Side-chain swaps in a nanobody against a hydroxypyruvate isomerase family protein

A tryptophan is the most distinctive residue of this site, sitting beside a proline on a mostly helical surface that mixes nonpolar and charged side chains. The target is a hydroxypyruvate isomerase family protein from Gammaproteobacteria. All structures and binding changes here were computed, and none was measured.

Target sequence: MPKRLKSVELDEDTAWQTLVANIGWAAEKLADEGITLCLEAINARVDMPRFFLDTSGKVIALIEEIEADNLRLQYDIYHMQIMHGDLVRSMECLLPWIGYIQFTDNPGRHEPGTGEINFSNVFSAIDKMDYDGWVSAEYLPSGATAESLYWLPAQN

Starting nanobody: EVQLVESGGGLVQPGGSLRLSCTASGMIIGYLPMGWYRQAPGNQRELAATINKADRTKYADSVKGRFTISRDKNTVYLQMNSLKPEDTAVYYCHLLYIGLDDSLDDYWGQGTQVTVSS

Modelled complex:
Amino acid sequence: MPKRLKSVELDEDTAWQTLVANIGWAAEKLADEGITLCLEAINARVDMPRFFLDTSGKVIALIEEIEADNLRLQYDIYHMQIMHGDLVRSMECLLPWIGYIQFTDNPGRHEPGTGEINFSNVFSAIDKMDYDGWVSAEYLPSGATAESLYWLPAQN
Amino acid sequence: EVQLVESGGGLVQPGGSLRLSCTASGMIIGYLPMGWYRQAPGNQRELAATINKADRTKYADSVKGRFTISRDKNTVYLQMNSLKPEDTAVYYCHLLYIGLDDSLDDYWGQGTQVTVSS
Repeated sequence: MPKRLKSVELDEDTAWQTLVANIGWAAEKLADEGITLCLEAINARVDMPRFFLDTSGKVIALIEEIEADNLRLQYDIYHMQIMHGDLVRSMECLLPWIGYIQFTDNPGRHEPGTGEINFSNVFSAIDKMDYDGWVSAEYLPSGATAESLYWLPAQN
Repeated sequence: EVQLVESGGGLVQPGGSLRLSCTASGMIIGYLPMGWYRQAPGNQRELAATINKADRTKYADSVKGRFTISRDKNTVYLQMNSLKPEDTAVYYCHLLYIGLDDSLDDYWGQGTQVTVSS
């Protein structure tokens, strides 16, 4: 078995400094083109075990350390439900950093209505937050794609 | 540990003005919306005003146009003009903090009394 305890501690500090340097460099290059770089936290409990950047809090800390004007948080409702929940309060608090919102249901990462998340309330709350960014579906259909679209609200 | 230090309350005549302040200390990461809640005797604590890091504000309908919230670094100010007897309450500074583990913690000041009476 590899000796992970000390190397993990050293790797985490090195990983953080590497992230700061690399993301800072990328943000600077993209800023020259007027492009916003969005950072996504991915759950480390189900989909990406041992993934370091696995909470919104860590993303915020990274953005604040880099201090680039074109860094934003990509908030993925599926991942954040797995890591913590409290979705509406979290998005309200994180709104100044959010540049992009993604959603799927949990469990299963399928379309809204297949899992535990009350998307009617979540979408209503997002509408009230004065959020002007993108909201995008990213799910694995539980059946044929056409059948998986039953959750879409009526557009008027 | 996050600590909130409030000041600026007191007794004032109807139509008068007060300025509350609240300074947050003890945290470097996760600084998020701050604001003021108020609680009159016999009532539940209710929002008066909030401001976030992007300077977006929210006000209770009962105070719009009379109260102004502003921020300077870790200090939040509530300018209260045209005060009415119904504004009499204990005003609590509030901060919502998100930690590295995504925990959301509410921090409250000890409260400052505002009394509007002739």

Numbering runs sequentially along each chain and follows no antibody scheme. At the start, the binder's CDR1 lay against target A61, C93 and W97, its CDR2 gathered around target P96, and its CDR3 stretched from target T55 and H84 to R89 and L94. Each mutant was made from the best design so far, called the parent.

Predicted binding with I29L and D102L worsened sharply. In the parent, binder I29 in CDR1 rested on target A61, while D102 in CDR3 hydrogen-bonded to the backbone of target S56 and G57. A leucine side chain cannot make those bonds, but the mutant could not be placed reliably, and the pair did not show which swap was responsible.

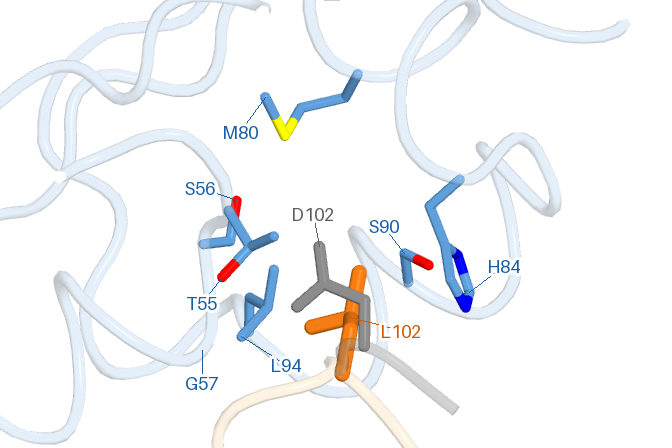
D102L beside target S56, G57 and H84, with the old side chain gray, the new one orange and target residues blue. Here and below, any dashes link polar atoms that lie close in one sampled model; some don't hold up in repeat predictions, and the text doesn't count them.

The L32S mutant was a far stronger binder than the parent in the prediction, and was carried forward. Binder L32 in CDR1 had leaned on target C93 and W97, whereas serine found no consistent partner. The pose shifted, bringing binder Y31 onto target I60, A61 and E64 and taking binder A54 off target P96. Removing bulk may have let the loop settle more favorably.

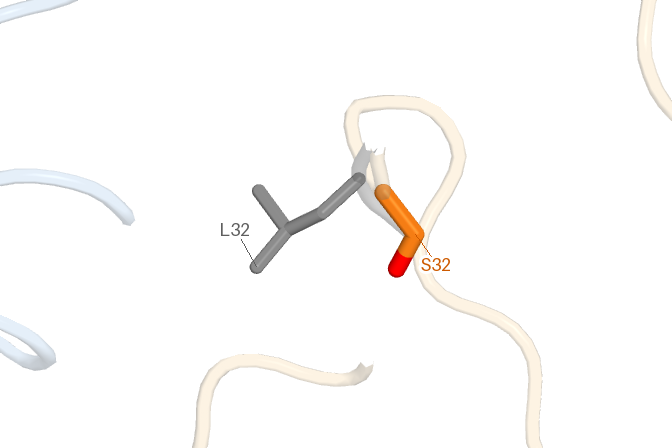
L32S, with the old binder laid onto the new pose and no target residue near enough to draw.

As for Y31I, the binder ended up binding worse in the model. The CDR1 tyrosine had spanned target I60, A61, E64 and W97, and isoleucine reached only E64. In this pose, the smaller side chain apparently could not replace the ring's broad surface.

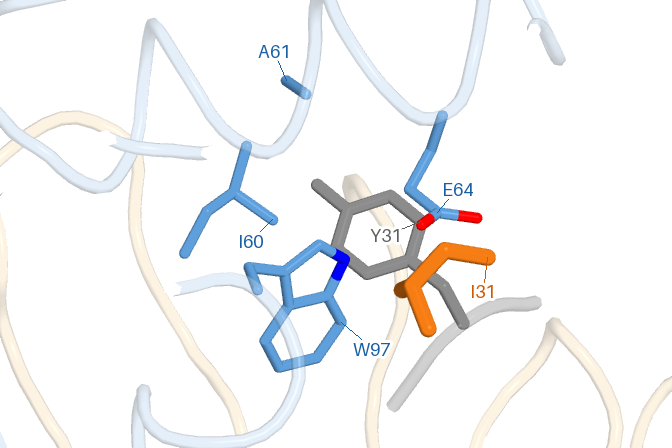
Y31I with target I60, A61, E64 and W97.

Y31I was tried again with Y97K; modelled binding rose, and this became the parent. Binder I31 only grazed target W97, and K97 in CDR3 brushed target C93, where the tyrosine had made no lasting contact. The pose moved again. Binder I29, S32 and K53 gained contacts with target A61, W97 and P96 respectively, while binder P33 and I98 left W97. Since Y31I alone had hurt the same parent, the comparison pointed to Y97K, at least alongside I31, perhaps acting through the change in pose.

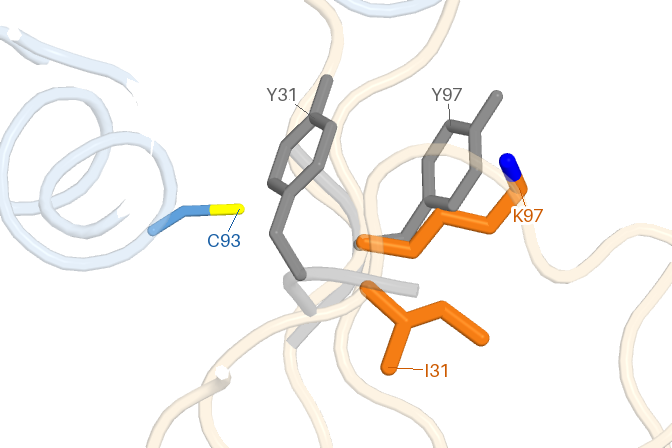
Y31I and Y97K near target C93, with the old binder laid onto the new pose.

Next came I29V with P33I, both in CDR1, and predicted affinity fell steeply. Valine lost the hold that I29 had on target A61 and E64. I33 reached target P96 and W97, where proline had only skimmed E92 and C93. The binder shifted, its S32 leaving W97 and its N52 and K53 leaving P96, so the new contacts may have displaced more useful ones.

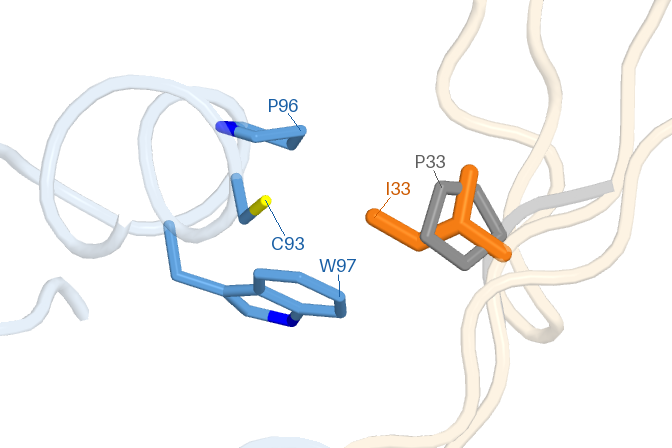
P33I near target C93, P96 and W97, with the old binder laid onto the new pose.

I29W was worth a look because it hardly moved predicted binding. Tryptophan kept target A61 and traded E64 for P2. There seemed to be room for a large ring but no net reward, and the parent stayed.

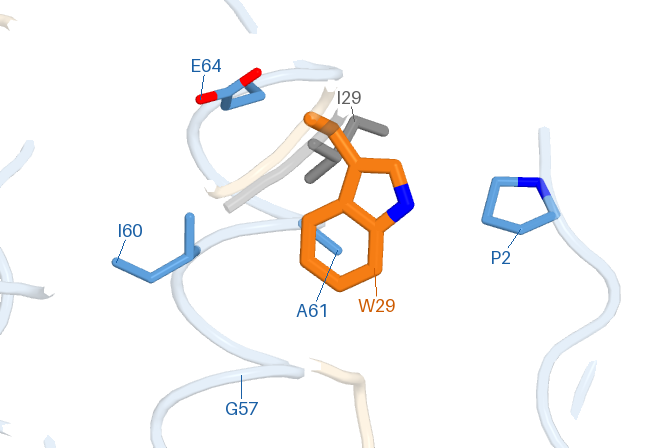
I29W with target P2, A61 and E64.

Computed binding with I28T and P33E improved, and both CDR1 swaps were kept. T28 just reached target E64, where isoleucine had no regular contact, and E33 gave up proline's faint contacts. The gains lay nearby: the backbone of binder G30 hydrogen-bonded to target E64, and binder S32 nestled against target C93 and bonded to its backbone. These apparently outweighed losses that included salt bridges from binder R56 and D106 to target D132 and R89. Neither swap could be credited separately.

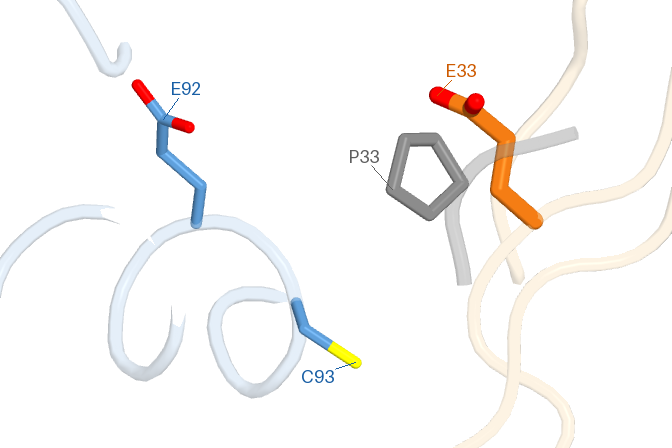
P33E with target E92 and C93.

The D102S mutant was predicted to be a weaker binder than the parent. Serine still hydrogen-bonded to the backbone of target S56 and G57, but lost the packing against T55 and S56 and the bond from its own backbone to H84. S56 and G57 begin a helix, where exposed backbone NH groups generally welcome a negative charge, so a neutral hydroxyl was probably only a partial substitute.

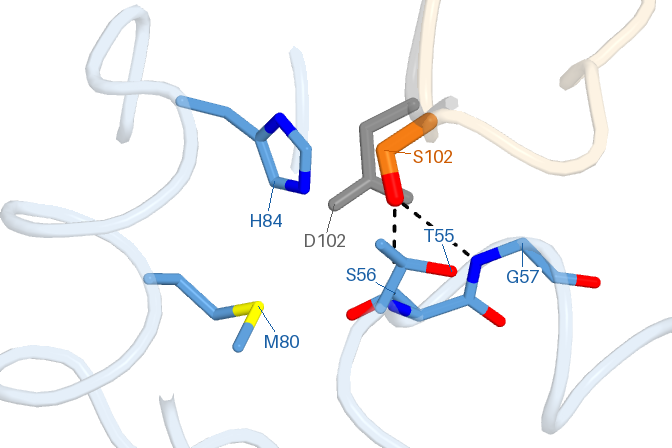
D102S with target T55, S56, G57 and H84.

As for the reversion S32L, the binder ended up with worse predicted binding. Leucine covered target C93, L94 and W97 but could not make serine's hydrogen bond to the C93 backbone, and binder L104 came away from target S90 and C93. This agreed with the earlier suggestion that leucine was too bulky here.

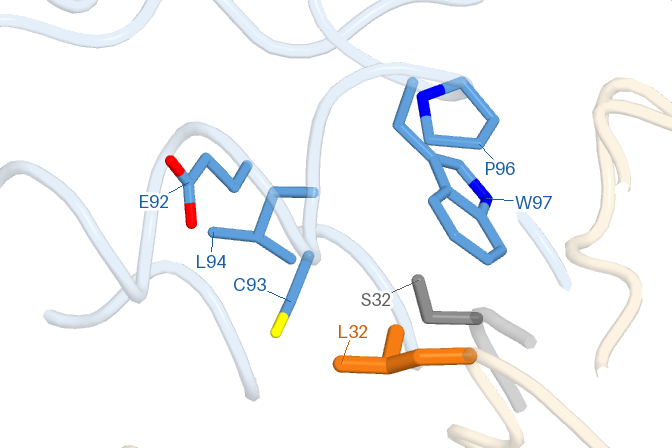
S32L with target C93, L94 and W97.

T28D was tried with G99E, and binding dropped heavily, per the model. Binder position 28 still only grazed target E64, and position 99 in CDR3 still only grazed target G57, so the contacts did not explain it. Added negative charge or the loss of glycine's flexibility might have contributed.

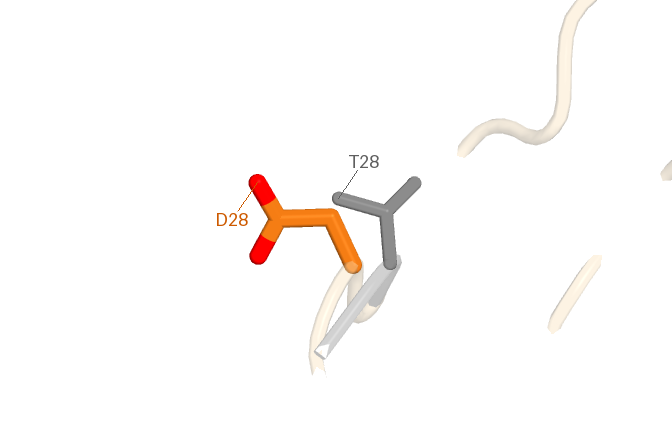
T28D, with no target residue near enough to draw.

With G30K and N52Q, predicted affinity was much worse. K30 lost the backbone hydrogen bond that glycine had made to target E64, and binder S32 lost its bond to target C93. In CDR2, Q52 kept asparagine's contact with target P96 and added a hydrogen bond to the E92 backbone. That gain seemingly could not pay for the disturbance in CDR1.

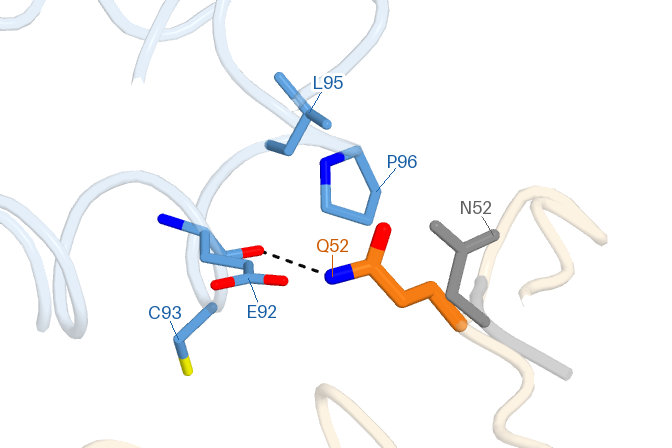
N52Q with target E92, C93, L95 and P96.

G99N deserved a look because it left modelled binding about level. Asparagine brushed target G57 as glycine had, although binder L104 slipped off target S90. The swap was not kept, but it suggested that this position did not strictly need glycine.

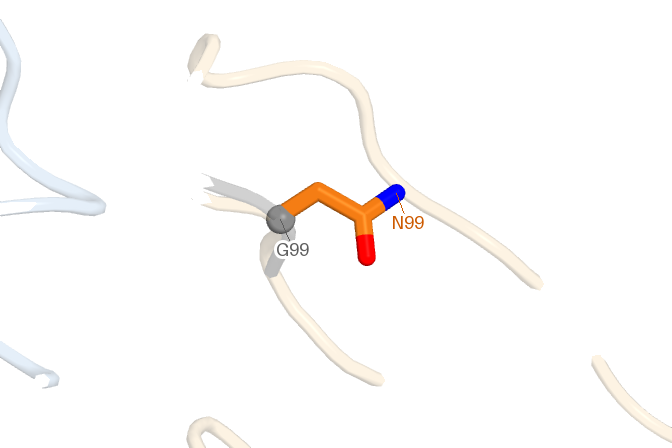
G99N, with no target residue within drawing range.

Predicted binding with G30W and S32G worsened greatly. Tryptophan found no stable partner and lost the backbone bond to target E64, while G32 lost serine's bond to target C93 and its contact with W97. Binder I31 gained target I60 and W97, but this apparently did not replace the CDR1 hydrogen bonds.

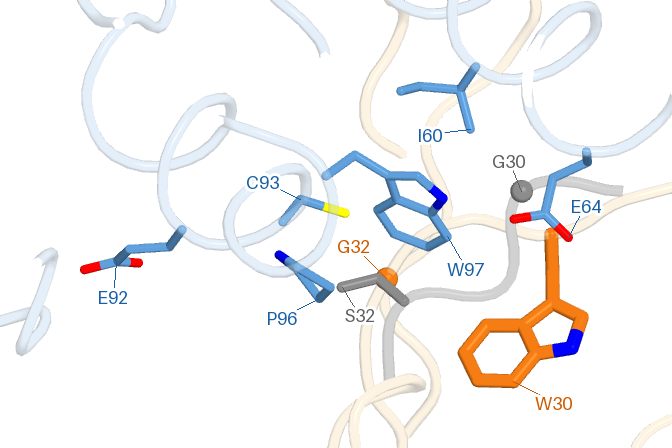
S32G and G30W with target E64, C93 and W97.

The G30I and L100Q mutant was a weaker binder than the parent in the model. I30 spread over target I60, A61, E64 and W97 but lacked glycine's backbone bond to E64. In CDR3, Q100 kept leucine's backbone bond to target T55 and contact with K58, adding G57 and A61. Meanwhile binder I29 lost A61 and S32 lost W97, so the extra packing may have come at the neighbors' expense.

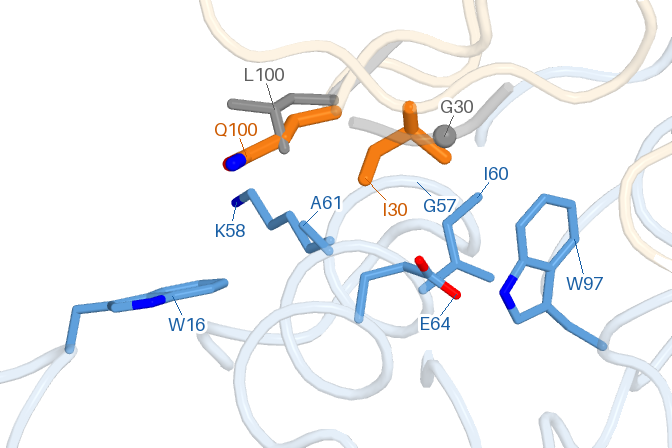
L100Q and G30I with target K58, I60, A61, E64 and W97.

As for D102L alone, the binder was predicted to bind far worse. Leucine still touched target S56 and H84 and kept its backbone bond to H84, but the hydrogen bonds to S56 and G57 were gone. Serine had retained those and suffered less, which supported the idea that this helix end needed a polar partner.

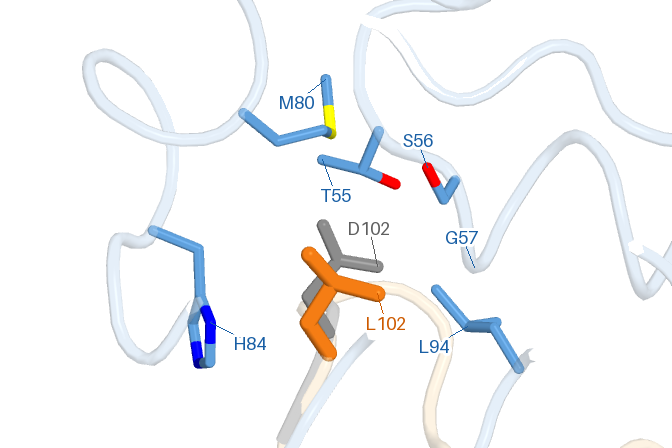
D102L with target T55, S56, G57 and H84.

I31L was tried, and computed binding held steady. Isoleucine had lightly touched target E64 and W97, and leucine grazed only W97. With so little contact at stake, the isomers seemed interchangeable, and I31 stayed.

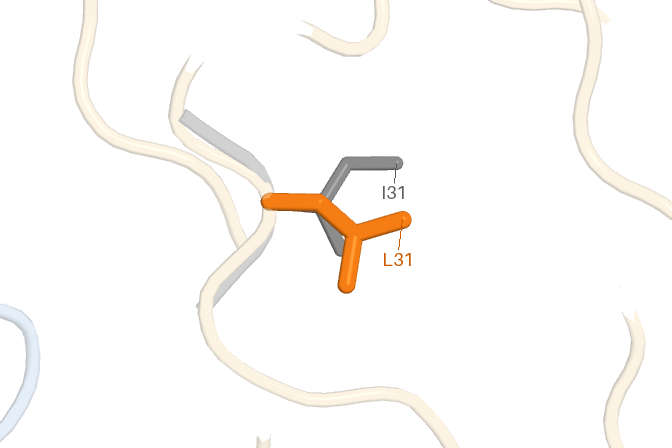
I31L, with no target residue close enough to show.

Then came N52I, and predicted affinity worsened. Both side chains rested on target P96, but neighboring binder K53 lost its salt bridge to target E64 and its contact with W97. Asparagine may have helped hold CDR2 in a shape that positioned the lysine.

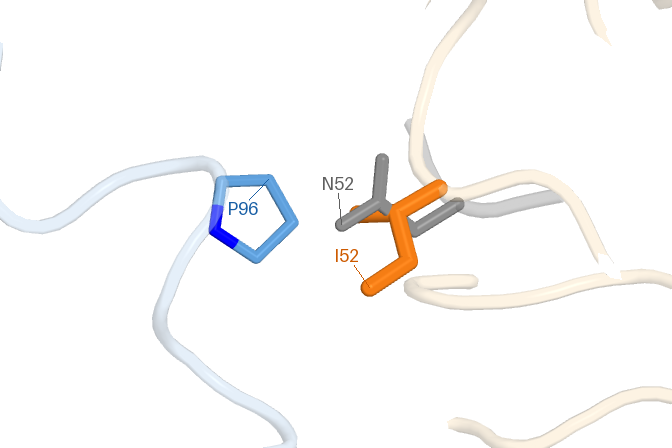
N52I with target P96.

D102Y with L104E was worth a look because it severely impaired predicted binding. No dependable pose emerged, so the new contacts were unknown. Tyrosine removed the carboxylate facing target S56 and G57, and glutamate put a charge where binder L104 had lain against target R89, S90 and C93. Either could have done the damage.

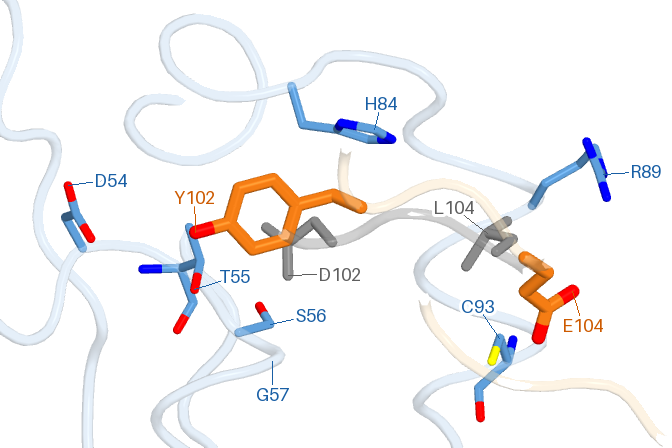
D102Y and L104E near target S56, G57, H84, R89 and C93, with the mutant laid onto the parent's pose.

The best design overall carried I28T, Y31I, L32S, P33E and Y97K. It was predicted to bind far better than the start, with a confidently modelled interface.

Final nanobody: EVQLVESGGGLVQPGGSLRLSCTASGMTIGISEMGWYRQAPGNQRELAATINKADRTKYADSVKGRFTISRDKNTVYLQMNSLKPEDTAVYYCHLLKIGLDDSLDDYWGQGTQVTVSS

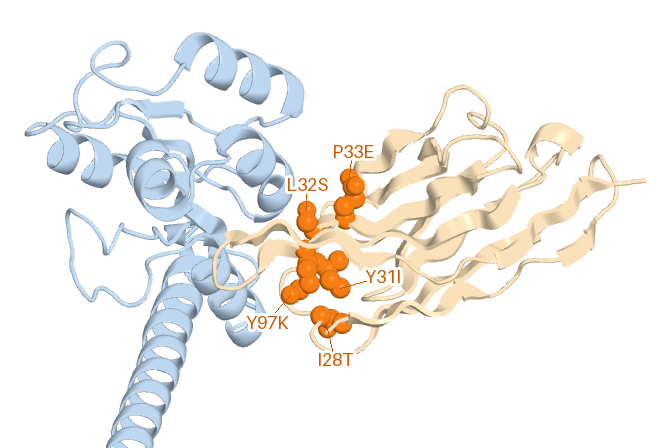
The whole final complex, with the target pale blue, the binder pale orange and side chains that differ from the start as orange spheres.

For this target, the predictions favored aspartate at binder 102, facing the helix start at target S56 and G57, and a small polar serine at 32, against target C93 and W97. They preferred asparagine to isoleucine at 52, beside the K53 salt bridge to target E64. Glycine looked best at 30, where every replacement lost the backbone bond to E64, though each came with a second swap. Nonpolar binder residues I29, L96, I98, L100 and L104 supplied much of the packing, and R56 paired with target D130.

The predictions tolerated tryptophan at 29, leucine at 31 and asparagine at 99, but argued against a hydrophobe at 102 or added bulk at 30 and 32. Extra packing was generally a poor trade when it cost a hydrogen bond to the backbone of either chain.